Scientist: The target is a bacterial histidine triad nucleotide-binding protein: MCDCIFCKIVKGDIPSPRLYEDENFIVIRDINPLCKVHDLIITKKHIKSVNEIEKEDEKVFASLFTVAKKIAALENMSESGYRVVVNSGKDSGQAVPHFHAHVLGGEDLKGKLQGM

The starting nanobody, numbered sequentially rather than by an antibody scheme, is: QVQLQESGGGLVQAGSSLRLACAATGSTDNIKFYGWYRQAPGKQRGMVAIIYRDGKLEYADSVKGRFTISRDNAKNTVYLQMNSLKPEDTATYYCHALRVIRVGLENVYPEYWGQGTQVTVSS

Folding the sequences together gives this model.
């Protein structure tokens, strides 16, 4: 079992309410959100980044945007819109070496989140 | 920059109570939650109880109704009241703190752990 913070959350060692869960992902709210809706889609498998995705992992990621769509619906952002962001590696600012996608919205994001 | 010091462990008989304390020193302003974890020999460390900055509480199912986590902000101390102790509660108990720091779109999650205090519950 990986010792990173997201592995601990997936395992349940750090409790976080799960907005959504399937065989490949959990979705939680960011504990320190940048905007009204800031959710994290986190792989259950410890895959460090986009650059660590292997051929065998492709099935995991096939539904990533379908999960994002479901989350946007749960958060009432289907009509208003949202941003899906994945950071990979140091220069993107990725801080936890465990794949996660940010789902951002619930307010007008134009002109916000600059420098991020 | 955060130090955690546990106290209050010991050897007790089943059915007894103990109160653990965790004194936090250093830069504690941005701690999102404090927790108690425990590890018995041959087992993985597991969550026992968490107290969030906003006062929300979480407990492991095995301790609900018997253990109570609380915080004294004036003393910067977190407590675990352990009632109706059972032999299966025997473990090293660790104080834990989670800080969350926003860096751009991402968070950094520094964790701080105490050295642990032994609780042994005999039949």
């Amino acid at each position: 079992m990986c010792d990173c913070i997201f592995c601990k959350i997936v395992k349940g060692d750090i409790p976080s309410p799960r907005l959504y869960e399937d065989e490949n992902f959990i979705v939680i709210r960011d504990i320190n959100p940048l905007c009204k809706v800031h959710d994290l889609i986190i792989t259950k498998k410890h895959i460090k980044s986009v650059n660590e995705i292997e051929k065998e992992d492709e099935k995991v990621f096939a539904s990533l945007f379908t999960v994002a769509k479901k989350i946007a619906a749960l958060e009432n952002m289907s009509e208003s819109g949202y941003r899906v962001v994945v950071n990979s590696g140091k220069d993107s600012g990725q801080a936890v070496p465990h794949f996660h996608a940010h789902v951002l919205g619930g307010e007008d994001l134009k002109g916000k989140l600059q420098g991020m | 920059q955060v130090q955690l010091q546990e106290s209050g462990g010991g050897l007790v008989q089943a059915g007894s109570s103990l109160r653990l304390a965790c004194a936090a020193t250093g830069s504690t302003d941005n701690i999102k939650f404090y927790g108690w974890y425990r590890q018995a020999p041959g087992k993985q460390r597991g969550m026992v109880a968490i107290i969030y900055r906003d006062g929300k509480l979480e407990y492991a199912d095995s301790v609900k109704g018997r253990f109570t986590i609380s915080r004294d902000n004036a003393k910067n101390t977190v407590y675990l009241q352990m009632n109706s102790l059972k032999p299966e509660d025997t473990a090293t108990y660790y104080c834990h703190a989670l800080r969350v720091i926003r860096v751009g779109l991402e968070n950094v999650y520094p964790e701080y752990w105490g050295q642990g205090t032994q609780v042994t519950v005999s039949s």

Colleague: All structures and outcomes here come from comparing computed predictions, not from measurements.

Scientist: The first mutant is V100N, in the binder's CDR3, where valine rests against target I31. Does predicted binding go down?

Colleague: Yes, it is expected to drop. Asparagine still touches I31, but a polar amide probably suits that greasy neighbor less well. Valine stays.

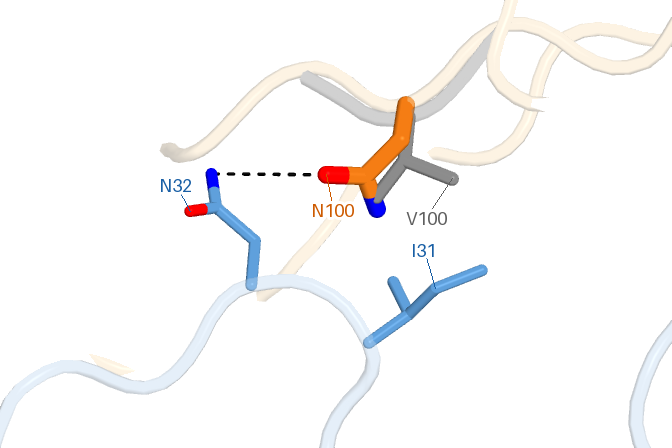
V100N beside target I31 and N32, with the old side chain gray, the new one orange and target residues blue. The close-ups each come from a single predicted structure, whose polar contacts are dashed; the text goes by what most predictions agree on, which may be fewer bonds.

Scientist: In CDR2, Y52 hydrogen-bonds to the backbone of target P15. What would you expect Y52R to do to binding?

Colleague: I'd expect it to strengthen binding, so this becomes the working design. Arginine keeps that bond, and binder F33 gains a contact with target I31. The benefit may be indirect.

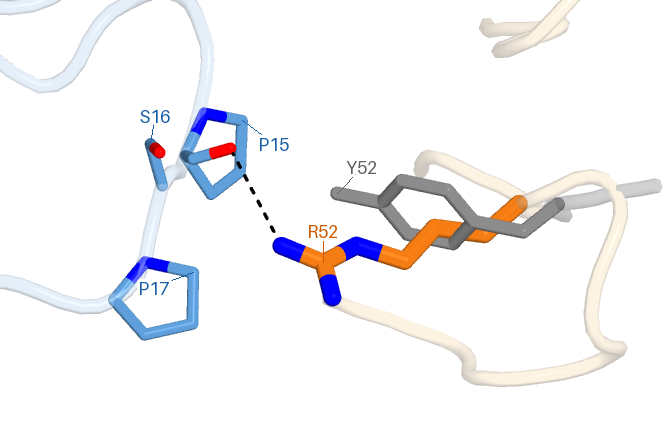
Y52R with target P15, S16 and P17.

Scientist: Is R52Y with L57I and N107S bad news? R52 bonds to target P15, CDR2's L57 has no steady partner, and CDR3's N107 hydrogen-bonds to target D30.

Colleague: Yes, predicted binding suffers badly. Y52 only grazes P15, S107 bonds to target N32 instead, and binder R102 loses its salt bridge to D30. Undoing the earlier gain and loosening the hold on D30 may both contribute.

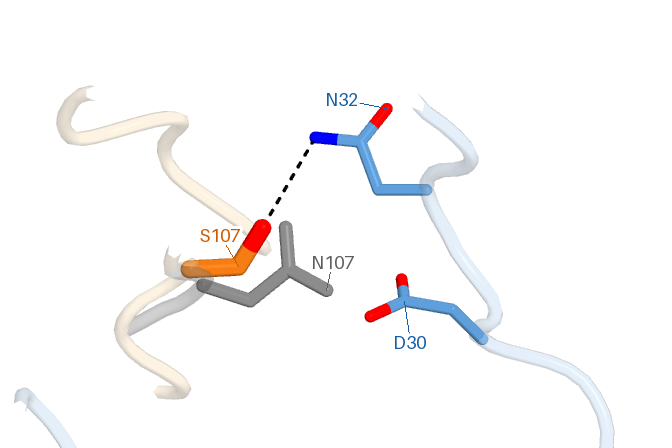
N107S with target D30 and N32.

Scientist: Besides that salt bridge, R102 in CDR3 bonds to the backbone of target N32 and lies against N32 and L34. What do you anticipate from R102F?

Colleague: A steep predicted decline, with no reliable placement of the binder. A phenyl ring offers neither charge nor hydrogen bonds, which probably matters beside this partly polar loop.

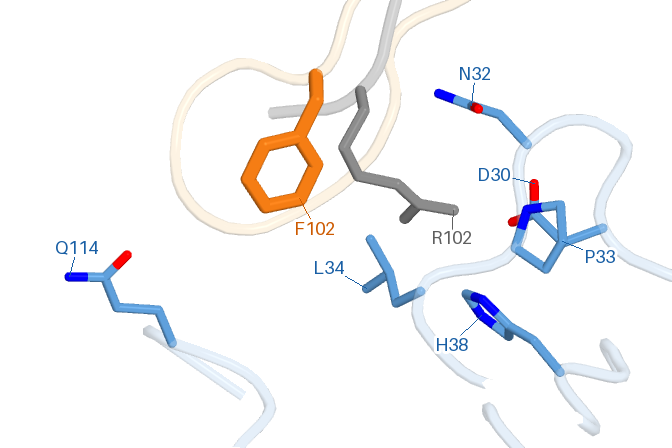
R102F near target D30, N32, P33 and L34.

Scientist: Suppose I order R52Y, R102K and Y109G together. The arginines hold target P15 and the D30 loop, while CDR3's Y109 covers target I5, F6 and V96. Better or worse than the working design?

Colleague: Much worse, by prediction, and the complex is too uncertain to read. Glycine removes a ring from a hydrophobic patch, and lysine has fewer hydrogen-bonding options than arginine, but the blame can't be divided.

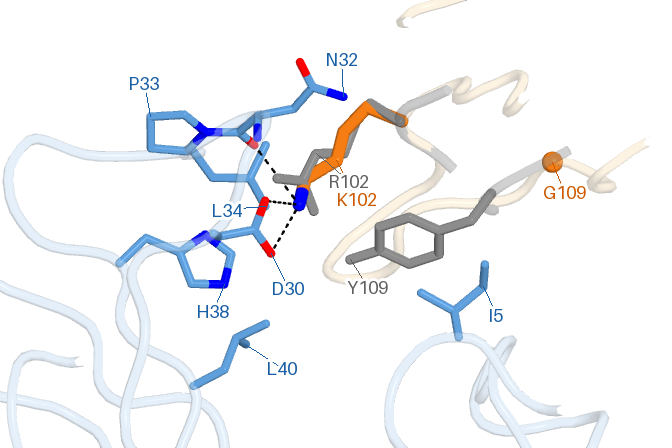
R102K and Y109G near target I5, D30, N32 and L34.

Scientist: CDR1's F33 touches target I14 and I31. In CDR3, L98 touches I5 and I14, while V100 touches I31 and bonds through its backbone to N32. Does modelled binding fall with F33Y, L98M and V100Y?

Colleague: Yes, it is predicted to fall sharply. Y33 keeps only I14, M98 keeps both partners, and Y100 meets I31 and N32. Elsewhere, binder Y37 loses its bond to target D13, and Y109 leaves target F6. Added bulk may shift the binder's seating.

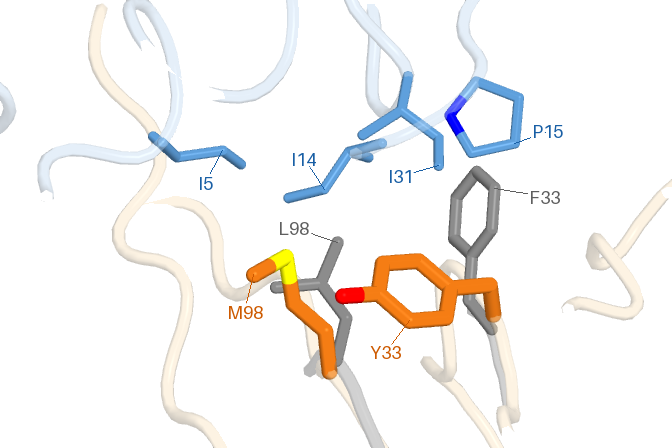
F33Y and L98M with target I5, I14, P15 and I31.

Scientist: What would you expect E58Y, L98Y and R102Y to do to binding? CDR2's E58 leans on target P15, L98 on I5 and I14, and R102 on the D30 loop.

Colleague: Weaken it greatly, by prediction. No dependable bound arrangement emerges. An aromatic at 102 echoes R102F, though the other edits could also hurt.

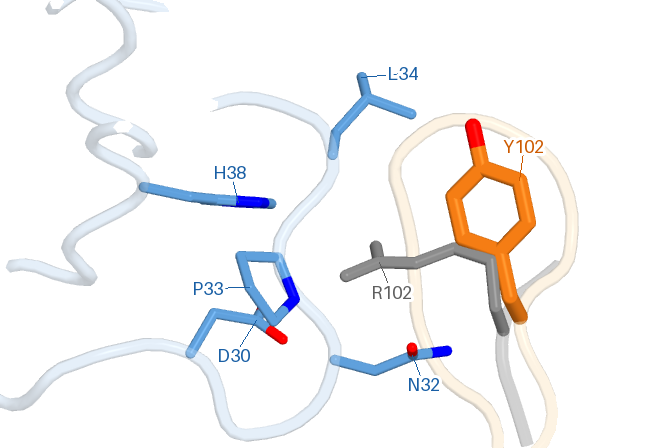
R102Y near target D30, N32, P33 and L34.

Scientist: T28 in CDR1 makes no lasting contact with the target. Is T28I bad news?

Colleague: No, the prediction is neutral. Isoleucine finds no partner either, which probably explains it. The working design keeps threonine.

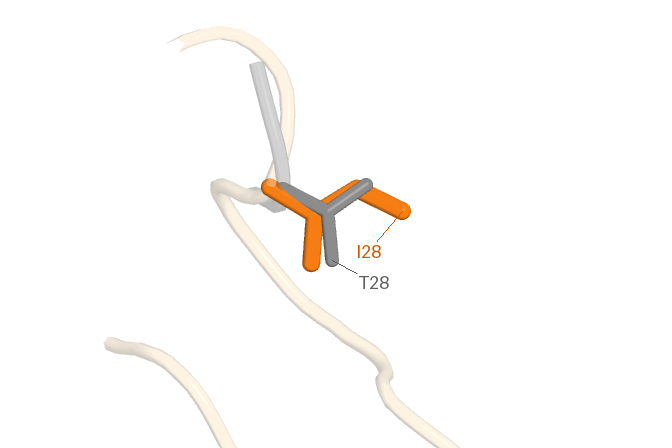
T28I, with no target residue near enough to draw.

Scientist: CDR3's E106 hydrogen-bonds to target N87, H100 and H102, and nestles against G93, Q94 and A95. What would you anticipate for E106W?

Colleague: A large decline in predicted binding, without a trustworthy pose. Tryptophan can't accept hydrogen bonds as a carboxylate does, and is probably too big for this polar pocket.

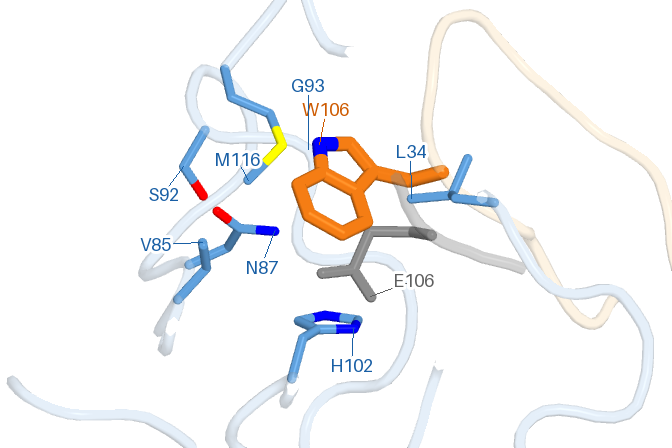
E106W near target L34, N87, G93 and H102.

Scientist: I50 in CDR2 sits against target P15. Is the I50V mutant predicted to bind better or worse?

Colleague: Better, as modelled, so I50V joins the working design. Valine still meets P15, and binder E111 gains a contact with target I5. A smaller side chain may let the surfaces settle together.

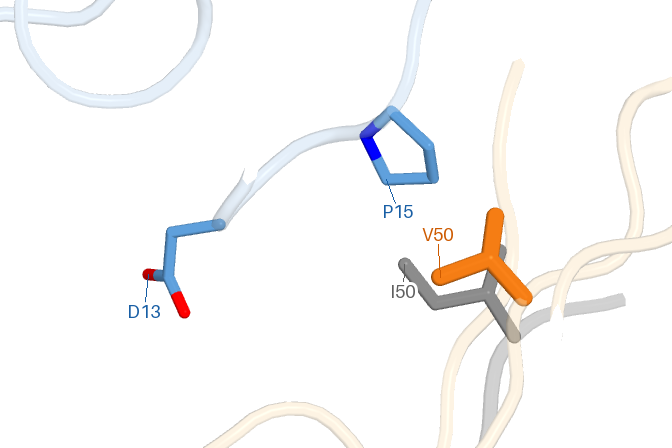
I50V with target D13 and P15.

Scientist: Does computed binding go down with F33M, V100A and V108E? F33 contacts target I14 and I31, V100 contacts I31, and CDR3's V108 just brushes A95.

Colleague: No, predicted binding goes up, and all three are carried forward. M33 only skims I14, P15 and I31, A100 meets target N32, and E108 still brushes A95. Binder M47, in the framework, reaches P15. R102 gains a bond to the backbone of target P33 but loses its salt bridge. Less bulk may let the loops reseat, though no single edit can take the credit.

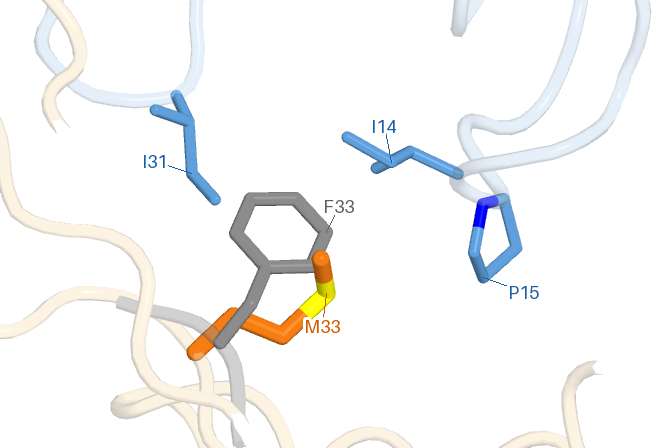
F33M with target I14, P15 and I31.

Scientist: CDR1's K32 touches target I31 and N32. In CDR3, L105 lies on target L34 and L113 through M116, and P110 has no steady partner. What would you expect K32Q, L105I and P110Y to do to binding?

Colleague: Next to nothing, as computed, so the working design stands. Q32 keeps the same neighbors, Y110 remains unengaged, and I105 touches target L34, V85, H102 and M116. That surface seems to accept either aliphatic side chain.

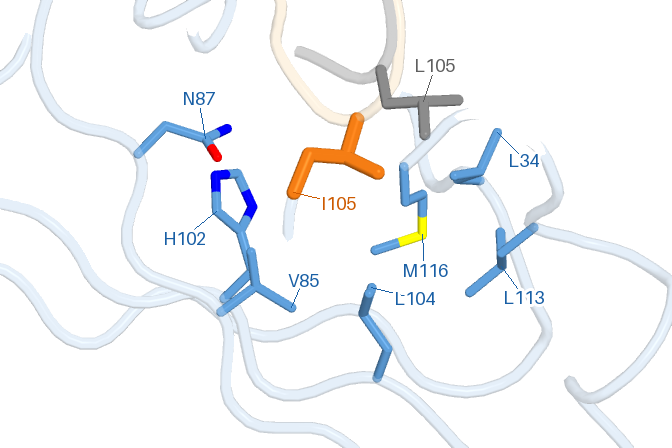
L105I near target L34, V85, H102 and M116.

Scientist: Are R52S, L98Y and E108V bad news? The present contacts are all light: R52 with target P15 through P17 and I31, L98 with I5, and E108 with A95.

Colleague: Yes, modelled binding suffers. S52 loses steady contact, Y98 presses on target I5 and I14, and V108 still grazes A95. Losing arginine's reach or adding a ring at 98 could be responsible.

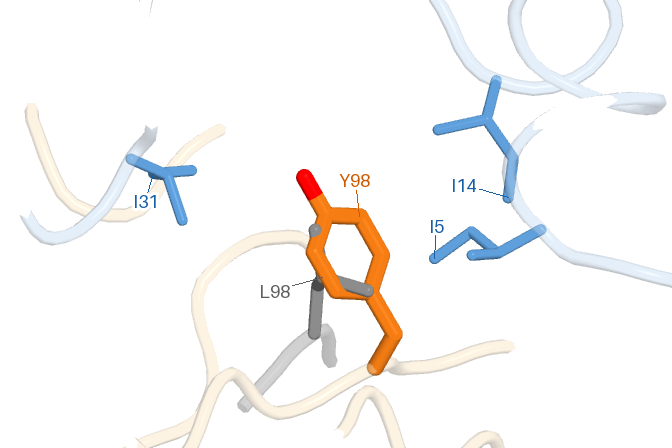
L98Y with target I5, I14 and I31.

Scientist: What do you anticipate from R52E, E106L and Y109E? R52 skims the target's P15 loop, E106 bonds in the histidine pocket, and Y109 now covers I5, F6, I31 and V96 while bonding to D30.

Colleague: A severe predicted decline, leaving no credible placement. Leucine can't make the pocket's hydrogen bonds, and E109 would put negative charge near hydrophobic residues and D30. These are plausible causes, but neither is isolated.

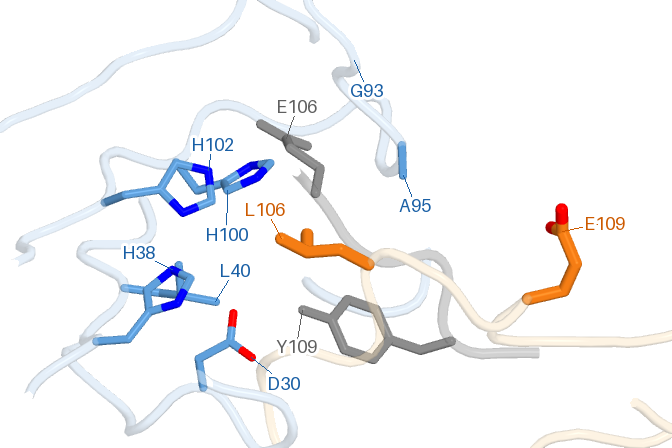
E106L and Y109E near target D30, A95, H100 and H102.

Scientist: Is a mutant with K32N, V103Q and E106S expected to bind better or worse? K32 rests on target I31 and N32, CDR3's V103 brushes G93, and E106 bonds to N87, H100, H102 and the A95 backbone.

Colleague: Far worse, in the prediction. The binder's N32 keeps only I31, Q103 still brushes G93, and S106 bonds to the G93 backbone instead. Serine is probably too short to span the pocket, although the accompanying edits may matter too.

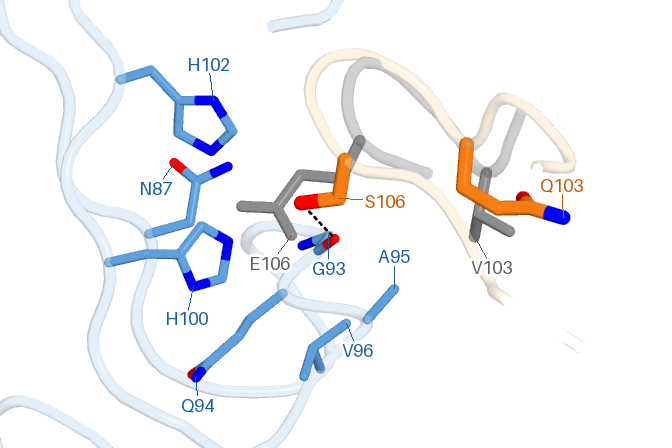
E106S and V103Q near target N87, G93, H100 and H102.

Scientist: L98 makes only glancing contact with target I5. Does L98H alone lower modelled binding?

Colleague: Yes, predicted binding drops a long way. Histidine makes fuller contact with I5, but binder K32 and A100 leave target N32, and R102 trades its P33 bond for the D30 salt bridge. A polar ring beside isoleucine may displace the neighboring loops.

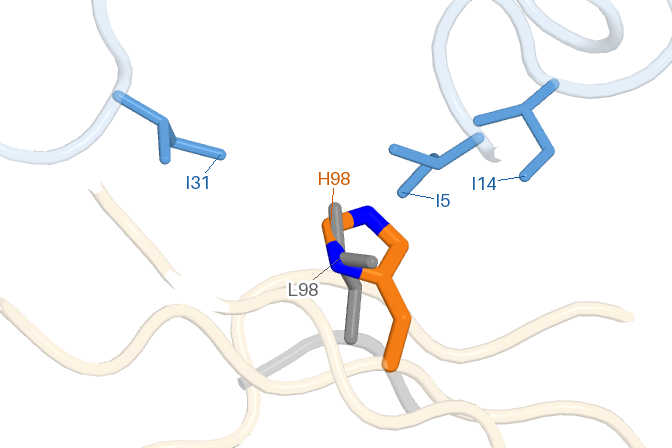
L98H with target I5, I14 and I31.

Scientist: Which design comes out best overall?

Colleague: The one carrying F33M, I50V, Y52R, V100A and V108E. Its interface is confidently modelled, and it is predicted to bind far better than the start: QVQLQESGGGLVQAGSSLRLACAATGSTDNIKMYGWYRQAPGKQRGMVAVIRRDGKLEYADSVKGRFTISRDNAKNTVYLQMNSLKPEDTATYYCHALRAIRVGLENEYPEYWGQGTQVTVSS

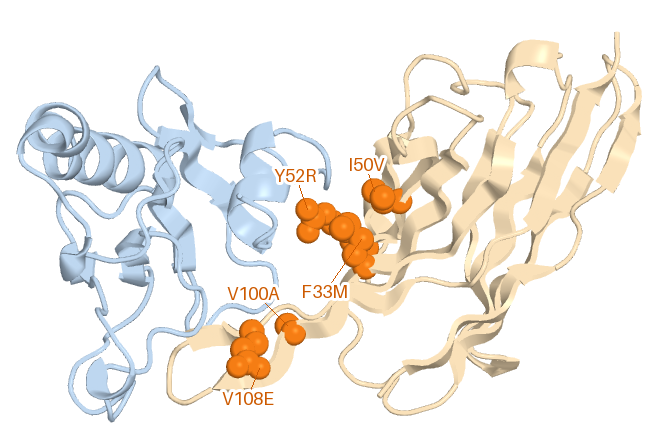
The final complex, with the target pale blue, the binder pale orange and side chains changed from the start as orange spheres.

Scientist: So what does this target want from a binder?

Colleague: The predictions favor an interface carried by CDR3. Glutamate at 106 bonds to target N87, H100 and H102. Arginine at 102 holds the backbone of target N32 and P33, its salt bridge apparently dispensable, while asparagine at 107 bonds to D30 and N32. Tyrosine at 109 covers the target's hydrophobic patch around I5 and F6, an aliphatic residue at 105 meets L34 and M116, and glutamate at 111 pairs with K8.

Around that core, they favor valine at 50, arginine at 52, leucine at 98 and, as a set, M33, A100 and E108. They disfavor aromatics at 102, replacing E106, histidine at 98 and asparagine at 100. Mutants that lose Y109 or put tyrosine at 98 or 100 also fare poorly, though that evidence comes only from combined edits.